The target was a NifU family SUF system FeS assembly protein from unclassified Candidatus Arthromitus, possibly a single domain of it.

Target sequence: MDLDELYKDTILYYGKNTENKREVEPYDFKKRGVNHSCGDEITISMRVCDGIIDDIAFIGEGCMISMASTSIMIDLVKGKKVEEAKRIIDIFIRMIKREVTEDEINELGDGIVFQNMQNMPARVKCATLAWHTLNEIIQD

Starting nanobody, numbered sequentially along the chain: QVQLQESGGGLVQAGGSLRLSCAASGSLFRTNFIGWYRQAPGKQREFVAISSERIELYAGSVKGRFTISRDNAKNTVYLQMNSLEPEDTAVYYCNVIGYLKEYWGQGTQVTVSA

Predicted structure:
């Protein structure tokens, strides 16, 4: 198995996984993100307690890349401080631009499977939709 | 640089078992894909198994016989090899997938005698 096959299989695993496909109740924040180019549509719901993301989940439909990226993002940020989630989002977006260090990328867990997404410019929006959607939630 | 140290190789009879260990230094262990490749004499290096915290993948030729596992407290990945066959004879390499590059250990020899 070469590196591209490993990344494809990991994306397939997360894209089919439904553990994070639910609504959060009660929620503090809820935001819809849409990528009309790929037909991707997600809605993130999130509850924050004392600056910590107590629960977060999503509903929606999209391509395998957007579904996998959303599920990975949720796994990474659930239980983290909001400020930590902001940093993780920044690292992910900068990874797509190839502007991160090796130490920073260690915070992305399985999100590293998207590190070669720059080679597929049409898929970058799919990979980043969830991250931009969450960033809009927590900027405020 | 990441340091990868394999151990646990040796000589074993067909049908036997071995447990390989890969100790990773530094912080790369807990967030990355870590796995095993092998290379028999005169052959290309081939995939054996790889894991992250949520994913385990195996080559078809070893599925059901080999099990990969992790010990996060020791920064160590294990390969439990059961029902060994002479065709499993190879140098086994630990591999860590980092940012835009891979890291390799020096390898440990596994020899399975008929």
């Amino acid at each position: 198995m070469d590196l591209d096959e490993l990344y494809k299989d990991t994306i397939l695993y997360y894209g089919k996984n439904t553990e994070n496909k639910r609504e959060v109740e009660p929620y503090d924040f809820k935001k819809r993100g849409v990528n009309h180019s790929c037909g991707d549509e997600i809605t993130i719901s999130m509850r924050v307690c004392d600056g910590i993301i107590d629960d977060i989940a999503f509903i929606g439909e999209g391509c395998m890349i957007s579904m996998a990226s959303t599920s990975i993002m949720i796994d990474l940020v659930k239980g983290k401080k909001v400020e930590e989630a902001k940093r993780i989002i920044d690292i992910f977006i900068r990874m797509i631009k190839r502007e991160v260090t090796e130490d920073e990328i260690n915070e992305l867990g399985d999100g590293i499977v998207f590190q070669n997404m720059q080679n597929m410019p049409a898929r970058v929006k799919c990979a980043t939709l969830a991250w931009h959607t969450l960033n809009e939630i927590i900027q405020d | 640089q990441v340091q990868l140290q394999e151990s646990g190789g040796g000589l074993v009879q067909a049908g036997g078992s071995l447990r390989l260990s890969c100790a990773a230094s530094g912080s790369l262990f807990r967030t990355n894909f870590i796995g095993w490749y092998r290379q028999a004499p005169g052959k290309q290096r081939e995939f054996v198994a790889i894991s992250s915290e949520r994913i385990e993948l195996y080559a078809g030729s070893v599925k059901g016989r080999f099990t990969i596992s992790r010990d996060n407290a020791k920064n160590t990945v294990y390969l439990q090899m059961n029902s060994l066959e002479p065709e499993d004879t190879a140098v086994y390499y630990c591999n860590v997938i980092g940012y835009l590059k891979e890291y390799w250990g020096q390898g440990t020899q596994v020899t399975v005698s008929a």

All structures and binding outcomes here were computed, and none came from an assay.

The first step made Leu28Ile in the nanobody's CDR1, and predicted binding worsened. Leu28 had only grazed target Glu102, yet the variant could not be placed on the target with confidence. So faint a contact did not explain the loss, and the parent sequence was kept.

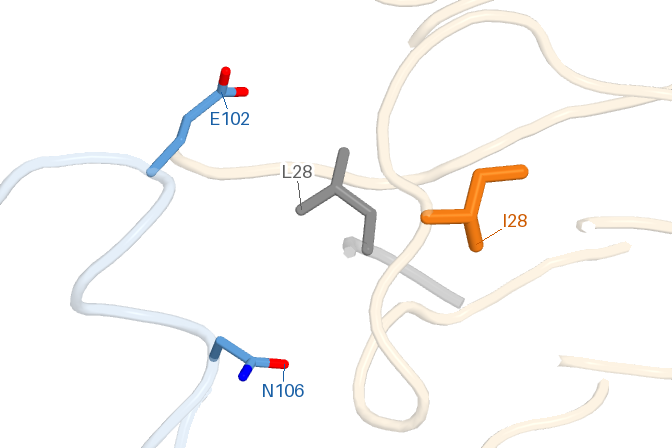
Leu28Ile near target Glu102 and Asn106, with the old side chain in gray, the new one in orange and target residues in blue. Only one of the repeated predictions is pictured each time, with dashes for its possible hydrogen bonds; the text counts only contacts that most of the models share.

In simulations of the complex, the CDR1 variant Thr31Asn was predicted to bind about as favorably as the parent sequence. Both side chains lay against target Asn106 and hydrogen-bonded to its backbone. A further bond from threonine to Asn106 disappeared, as did the backbone bond from binder Gly98 to target Gln115. The substitution was not adopted at this step.

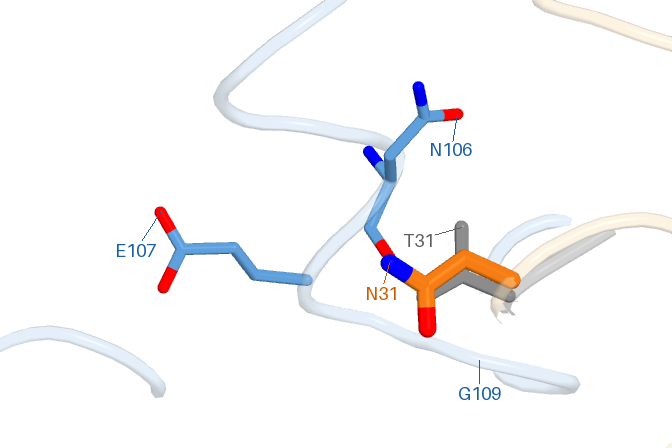
Thr31Asn with target Asn106, Glu107 and Gly109.

As far as predicted binding went, Glu53Val in CDR2 was strongly beneficial. The glutamate had made no lasting contact, whereas valine packed against target Gly109 and Asp110 and formed a backbone hydrogen bond to Asp110. Binder Arg54 gained its own backbone bond to Asp110 and contact with target Tyr13, while binder Leu28 met target Asn106. Removing a negative charge near Asp110 probably let the loop settle closer. This variant became the parent sequence.

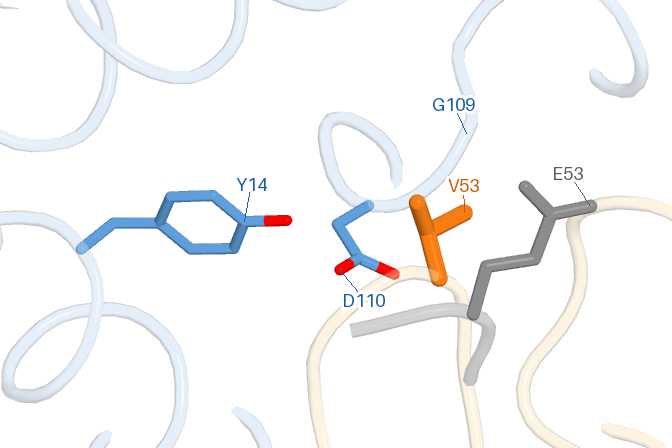
Glu53Val with target Tyr14, Gly109 and Asp110.

With Asn32Arg in CDR1, modelled binding improved. In this parent, asparagine only brushed target Asn106 and Ile112. Arginine formed a salt bridge with target Glu102 and hydrogen bonds to the Glu102 backbone and to Asn106, suggesting that its length and charge suited this acidic helix. Binder Ile97 gained packing on target Ile112, although binder Ser27 lost its bonds to Asn106 and Leu28 its contact with Glu102. Arg32 was carried forward.

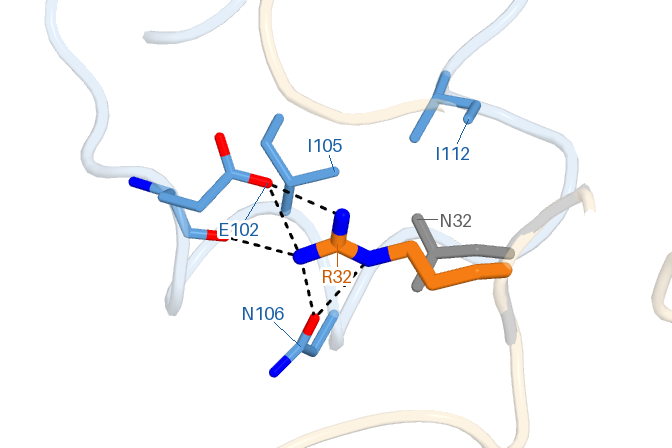
Asn32Arg with target Glu102, Ile105, Asn106 and Ile112.

The variant combining Thr31Asn with Ile55Leu in CDR2 was computed to bind more favorably than the parent sequence. Asn31 kept the bond to the backbone of target Asn106 and added packing on Gly109. Leu55 covered target Thr10 and Tyr13 as isoleucine had. Binder Ser27 traded a bond to target Asp103 for a backbone bond to Asn106. Thr31Asn had been neutral in an earlier background and Ile55Leu was not tried alone, so neither could be given the credit. Both entered the parent sequence.

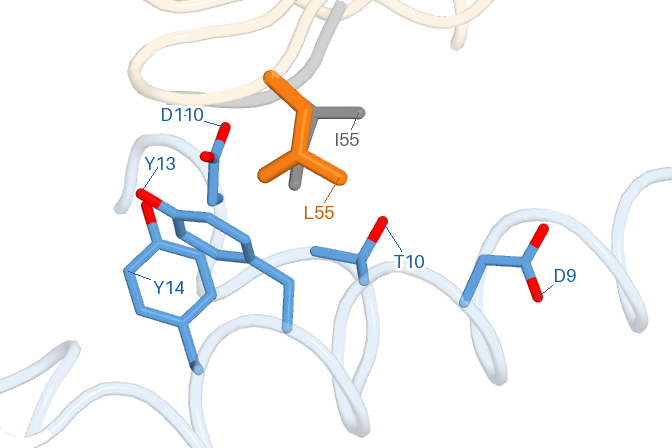
Ile55Leu with target Thr10, Tyr13, Tyr14 and Asp110.

Phe33Asn in CDR1 was severely detrimental to predicted binding. The phenyl ring had nestled among target Leu6, Thr10, Asp110, Ile112 and Val113, bridging two helical segments. With asparagine, no reliable binding arrangement emerged. A small polar amide presumably could not fill this largely hydrophobic site, and Phe33 stayed.

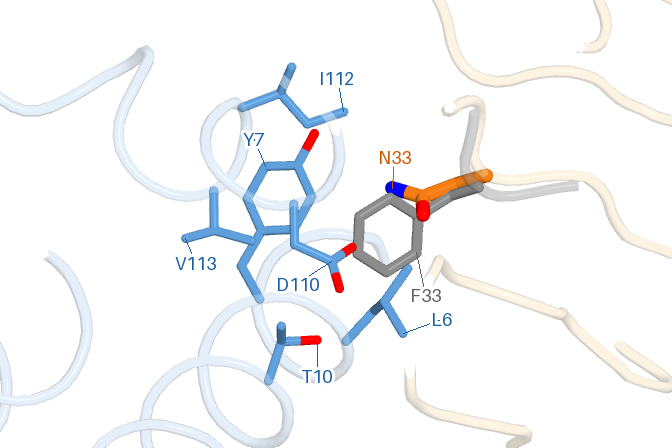
Phe33Asn with target Leu6, Thr10, Asp110, Ile112 and Val113.

With Tyr99Trp in CDR3, predicted binding held. Both rings packed on target Arg98, Val100, Ile105 and Gln115, and the backbone bond to Glu102 persisted. Tryptophan gave up tyrosine's hydrogen bond to the backbone of target Met95 but packed on Met95 and Glu102, while binder Arg32 reached target Ile105. The added surface may have offset the lost bond. Tyr99 was retained.

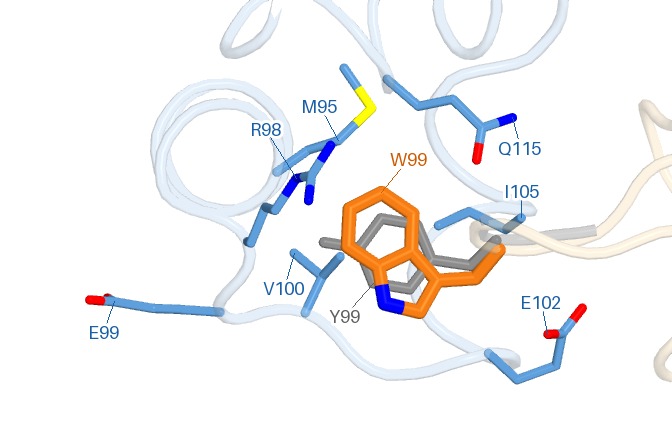
Tyr99Trp with target Met95, Arg98, Val100, Glu102, Ile105 and Gln115.

In the modelled complex, the CDR3 variant Ile97Val bound about as well as the parent sequence. Valine reached the same target residues, Leu3, Tyr7 and Ile112, so isoleucine's extra carbon appeared dispensable on this hydrophobic patch. The parent sequence was unchanged.

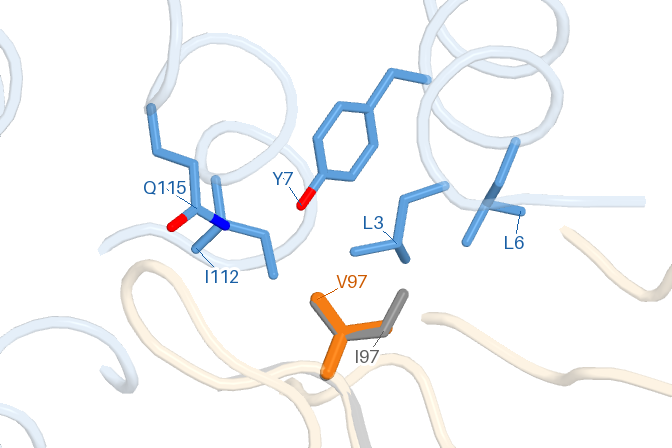
Ile97Val with target Leu3, Tyr7 and Ile112.

For computed binding, Ser52Asp in CDR2 was highly detrimental. Serine had hydrogen-bonded to target Asp110, and aspartate instead pressed a like charge against it. Binder Val53 and Arg54 both lost their backbone bonds to Asp110, and Val53 left target Gly109. Repulsion probably displaced the loop, echoing the gain when Glu53 was removed. Ser52 was kept.

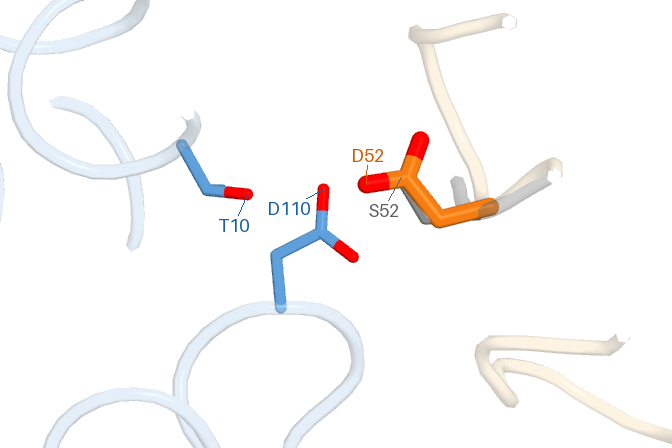
Ser52Asp with target Thr10 and Asp110.

With Arg32Leu and Tyr99Gly together, predicted binding worsened. Leu32 lost the salt bridge to target Glu102 and both hydrogen bonds, scarcely reaching Asn106. Gly99, with no ring, only skimmed target Ile105, Ile112 and Gln115. Binder Leu28 and Ile97 found new contacts, but Ile97 left target Ile112 and binder Phe33 left target Thr10. Either substitution could have caused the decline, and neither was kept.

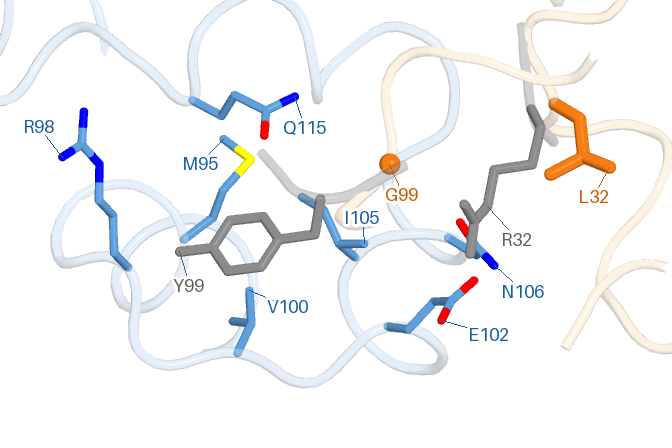
Tyr99Gly and Arg32Leu with target Met95, Arg98, Val100, Glu102, Ile105, Asn106 and Gln115.

The variant carrying Leu28Ile and Val53Ile was predicted to bind less favorably than the parent sequence. Ile53 reproduced valine's contacts with target Gly109 and Asp110, and position 28 stayed peripheral, grazing target Asn106 instead of Glu102. Binder Leu100 lost contact with target Arg98, but these small shifts explained little. Since Leu28Ile had already fared poorly alone, Ile53 could not be singled out. The pair was dropped.

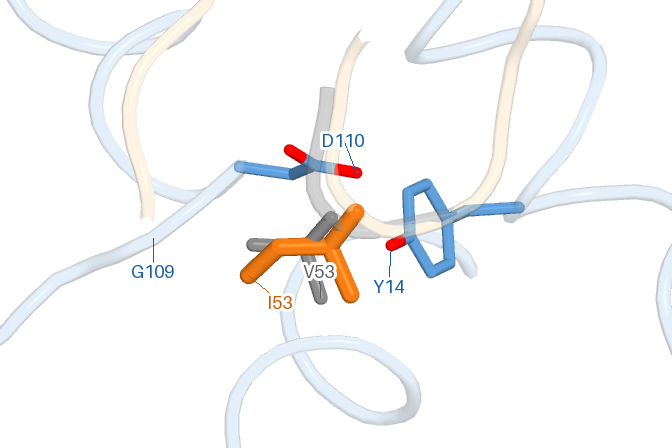
Val53Ile with target Tyr14, Gly109 and Asp110.

Ser52Asp paired with Tyr103Ile in CDR3 was very detrimental to modelled binding, and no dependable structure of the complex was obtained. In the parent sequence, Ser52 had bonded to target Asp110, and Tyr103 had both bonded to and rested on target Glu102. Ser52Asp alone had caused a large loss, so the effect of Tyr103Ile remained unknown. Both were discarded.

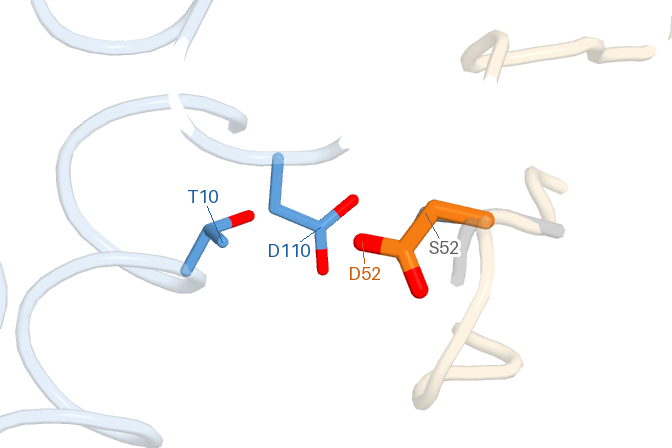
Ser52Asp with target Thr10 and Asp110.

With Arg32Asn and the CDR3 substitution Leu100Gln, predicted binding worsened sharply. Reverting to Asn32 removed the links to target Glu102, left only a faint touch on Asn106, and was accompanied by binder Ile97 leaving target Ile112. Gln100 kept the backbone bond to target Gln115 and added hydrogen bonds to Gln115 and Asn116, but lost leucine's packing on Arg98 and Gln115. The reversion probably contributed, though the two effects were not separated. Neither was carried forward.

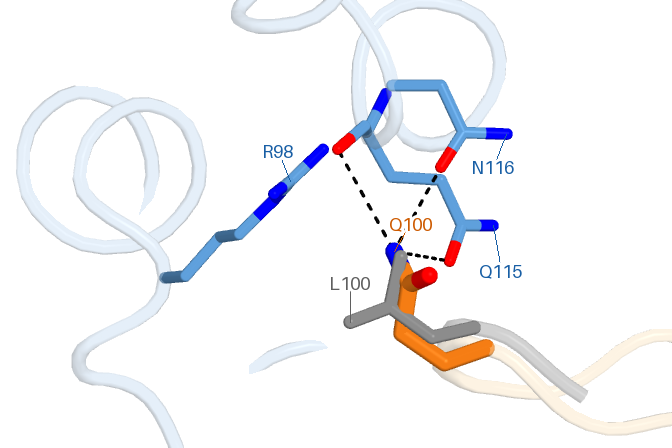
Leu100Gln with target Arg98, Gln115 and Asn116.

In simulations, the variant with Ile97Arg and Tyr99Lys was predicted to bind far less favorably than the parent sequence. Of their former target partners, Arg97 kept only Leu3 and Lys99 only Ile105. Binder Gly98 also lost its bond to target Gln115, and binder Phe33 and Leu100 lost some packing. Flexible, charged side chains seemed poor replacements on these largely nonpolar surfaces, although their separate costs were unknown. The parent sequence stood.

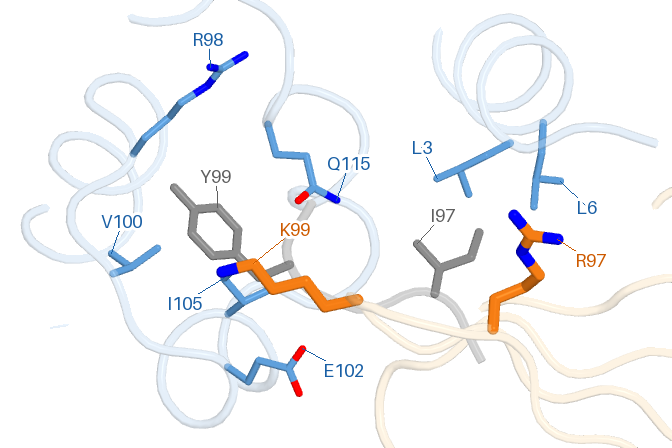
Tyr99Lys and Ile97Arg with target Leu3, Arg98, Val100, Ile105 and Gln115.

As for predicted binding, the combination of Arg32Ile and Arg54Tyr was strongly detrimental. Ile32 hardly met target Asn106 and made no link to Glu102. Arg54 in CDR2 had formed salt bridges with target Glu19 and Asp75, packed on Tyr13 and Tyr14, and bonded through its backbone to Asp110. Tyr54 merely lay on Asp75 and bonded to its backbone. Losing positive charge at two acidic sites was a likely cause, and both arginines were retained.

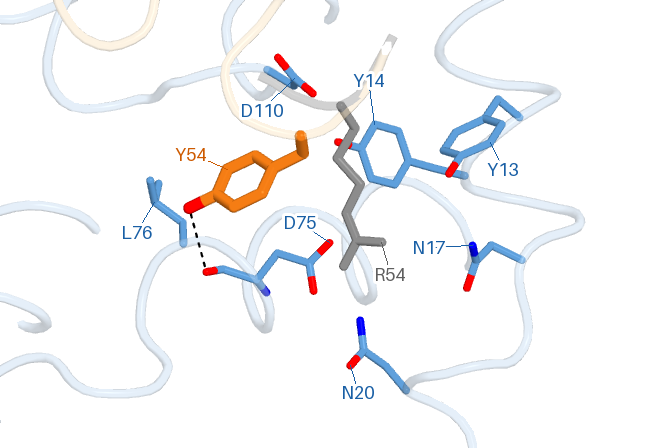
Arg54Tyr with target Tyr13, Tyr14, Asp75 and Asp110.

With Tyr99Thr, computed binding worsened greatly. Threonine packed only on target Glu102, giving up the ring's contacts with Met95, Arg98, Val100, Ile105 and Gln115. Nearby, binder Ile97 shifted from target Ile112 toward Leu6, and binder Leu100 from target Arg98 to Thr101. Given that tryptophan had been tolerated, the site appeared to favor a broad aromatic side chain, though the contacts did not explain why the earlier glycine-containing pair lost less. Tyr99 stayed.

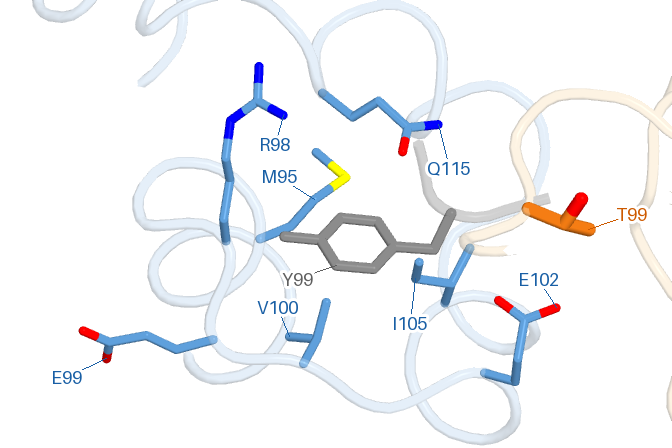
Tyr99Thr with target Met95, Arg98, Val100, Glu102, Ile105 and Gln115.

The Arg32Gln variant was predicted to bind less favorably than the parent sequence. Glutamine preserved a hydrogen bond to target Asn106 but lost both the salt bridge and the backbone bond at Glu102. Binder Asn31 also left target Gly109, and binder Leu100 left target Arg98. This single substitution suggested that arginine's advantage came from reaching Glu102, which asparagine, leucine and isoleucine had also failed to do. Arg32 was kept.

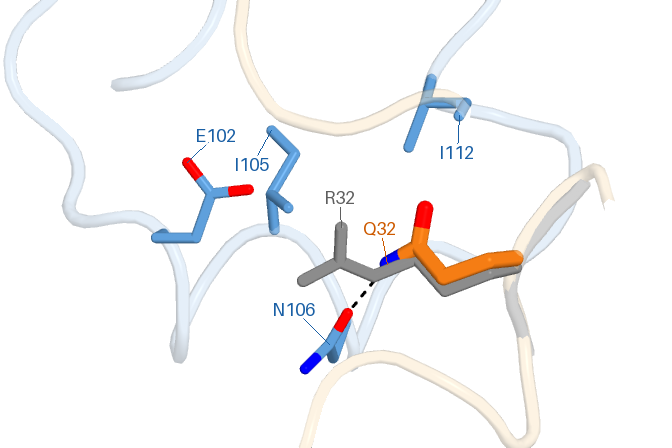
Arg32Gln with target Glu102, Ile105, Asn106 and Ile112.

The best design overall carried Thr31Asn, Asn32Arg, Glu53Val and Ile55Leu. It was predicted to bind far better than the starting nanobody, with a confidently modelled interface.

Final sequence: QVQLQESGGGLVQAGGSLRLSCAASGSLFRNRFIGWYRQAPGKQREFVAISSVRLELYAGSVKGRFTISRDNAKNTVYLQMNSLEPEDTAVYYCNVIGYLKEYWGQGTQVTVSA

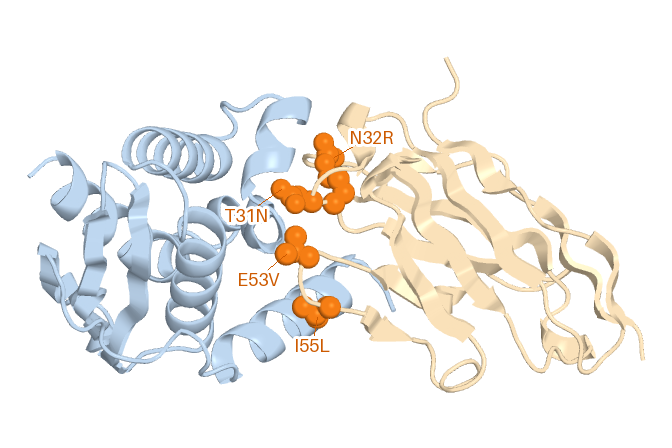
The whole final complex, with the target in pale blue, the binder in pale orange and the side chains that differ from the start as orange spheres.

The predictions favored a binder that combined hydrophobic anchors with positive charges facing the target's acidic residues. Binder Phe33 filled the site around target Leu6, Ile112 and Val113. Binder position 99 needed a large aromatic, tyrosine or tryptophan, against target Arg98, Val100, Ile105 and Gln115, while isoleucine or valine served at position 97 against target Leu3, Tyr7 and Ile112. Arginine was preferred at binder position 32 for target Glu102. Binder Arg54 paired with target Glu19 and Asp75, though it was never changed alone.

Around target Asp110, the models favored an uncharged CDR2 segment, with serine at 52 for a hydrogen bond and valine at 53 for close packing. Binder Asn31, on target Asn106 and Gly109, and Leu55, on target Thr10 and Tyr13, were favored as a pair. The predictions argued against acidic residues at binder positions 52 and 53, small polar residues at 33 or 99, neutral replacements for Arg32, positive charges introduced together at 97 and 99, and isoleucine at 28.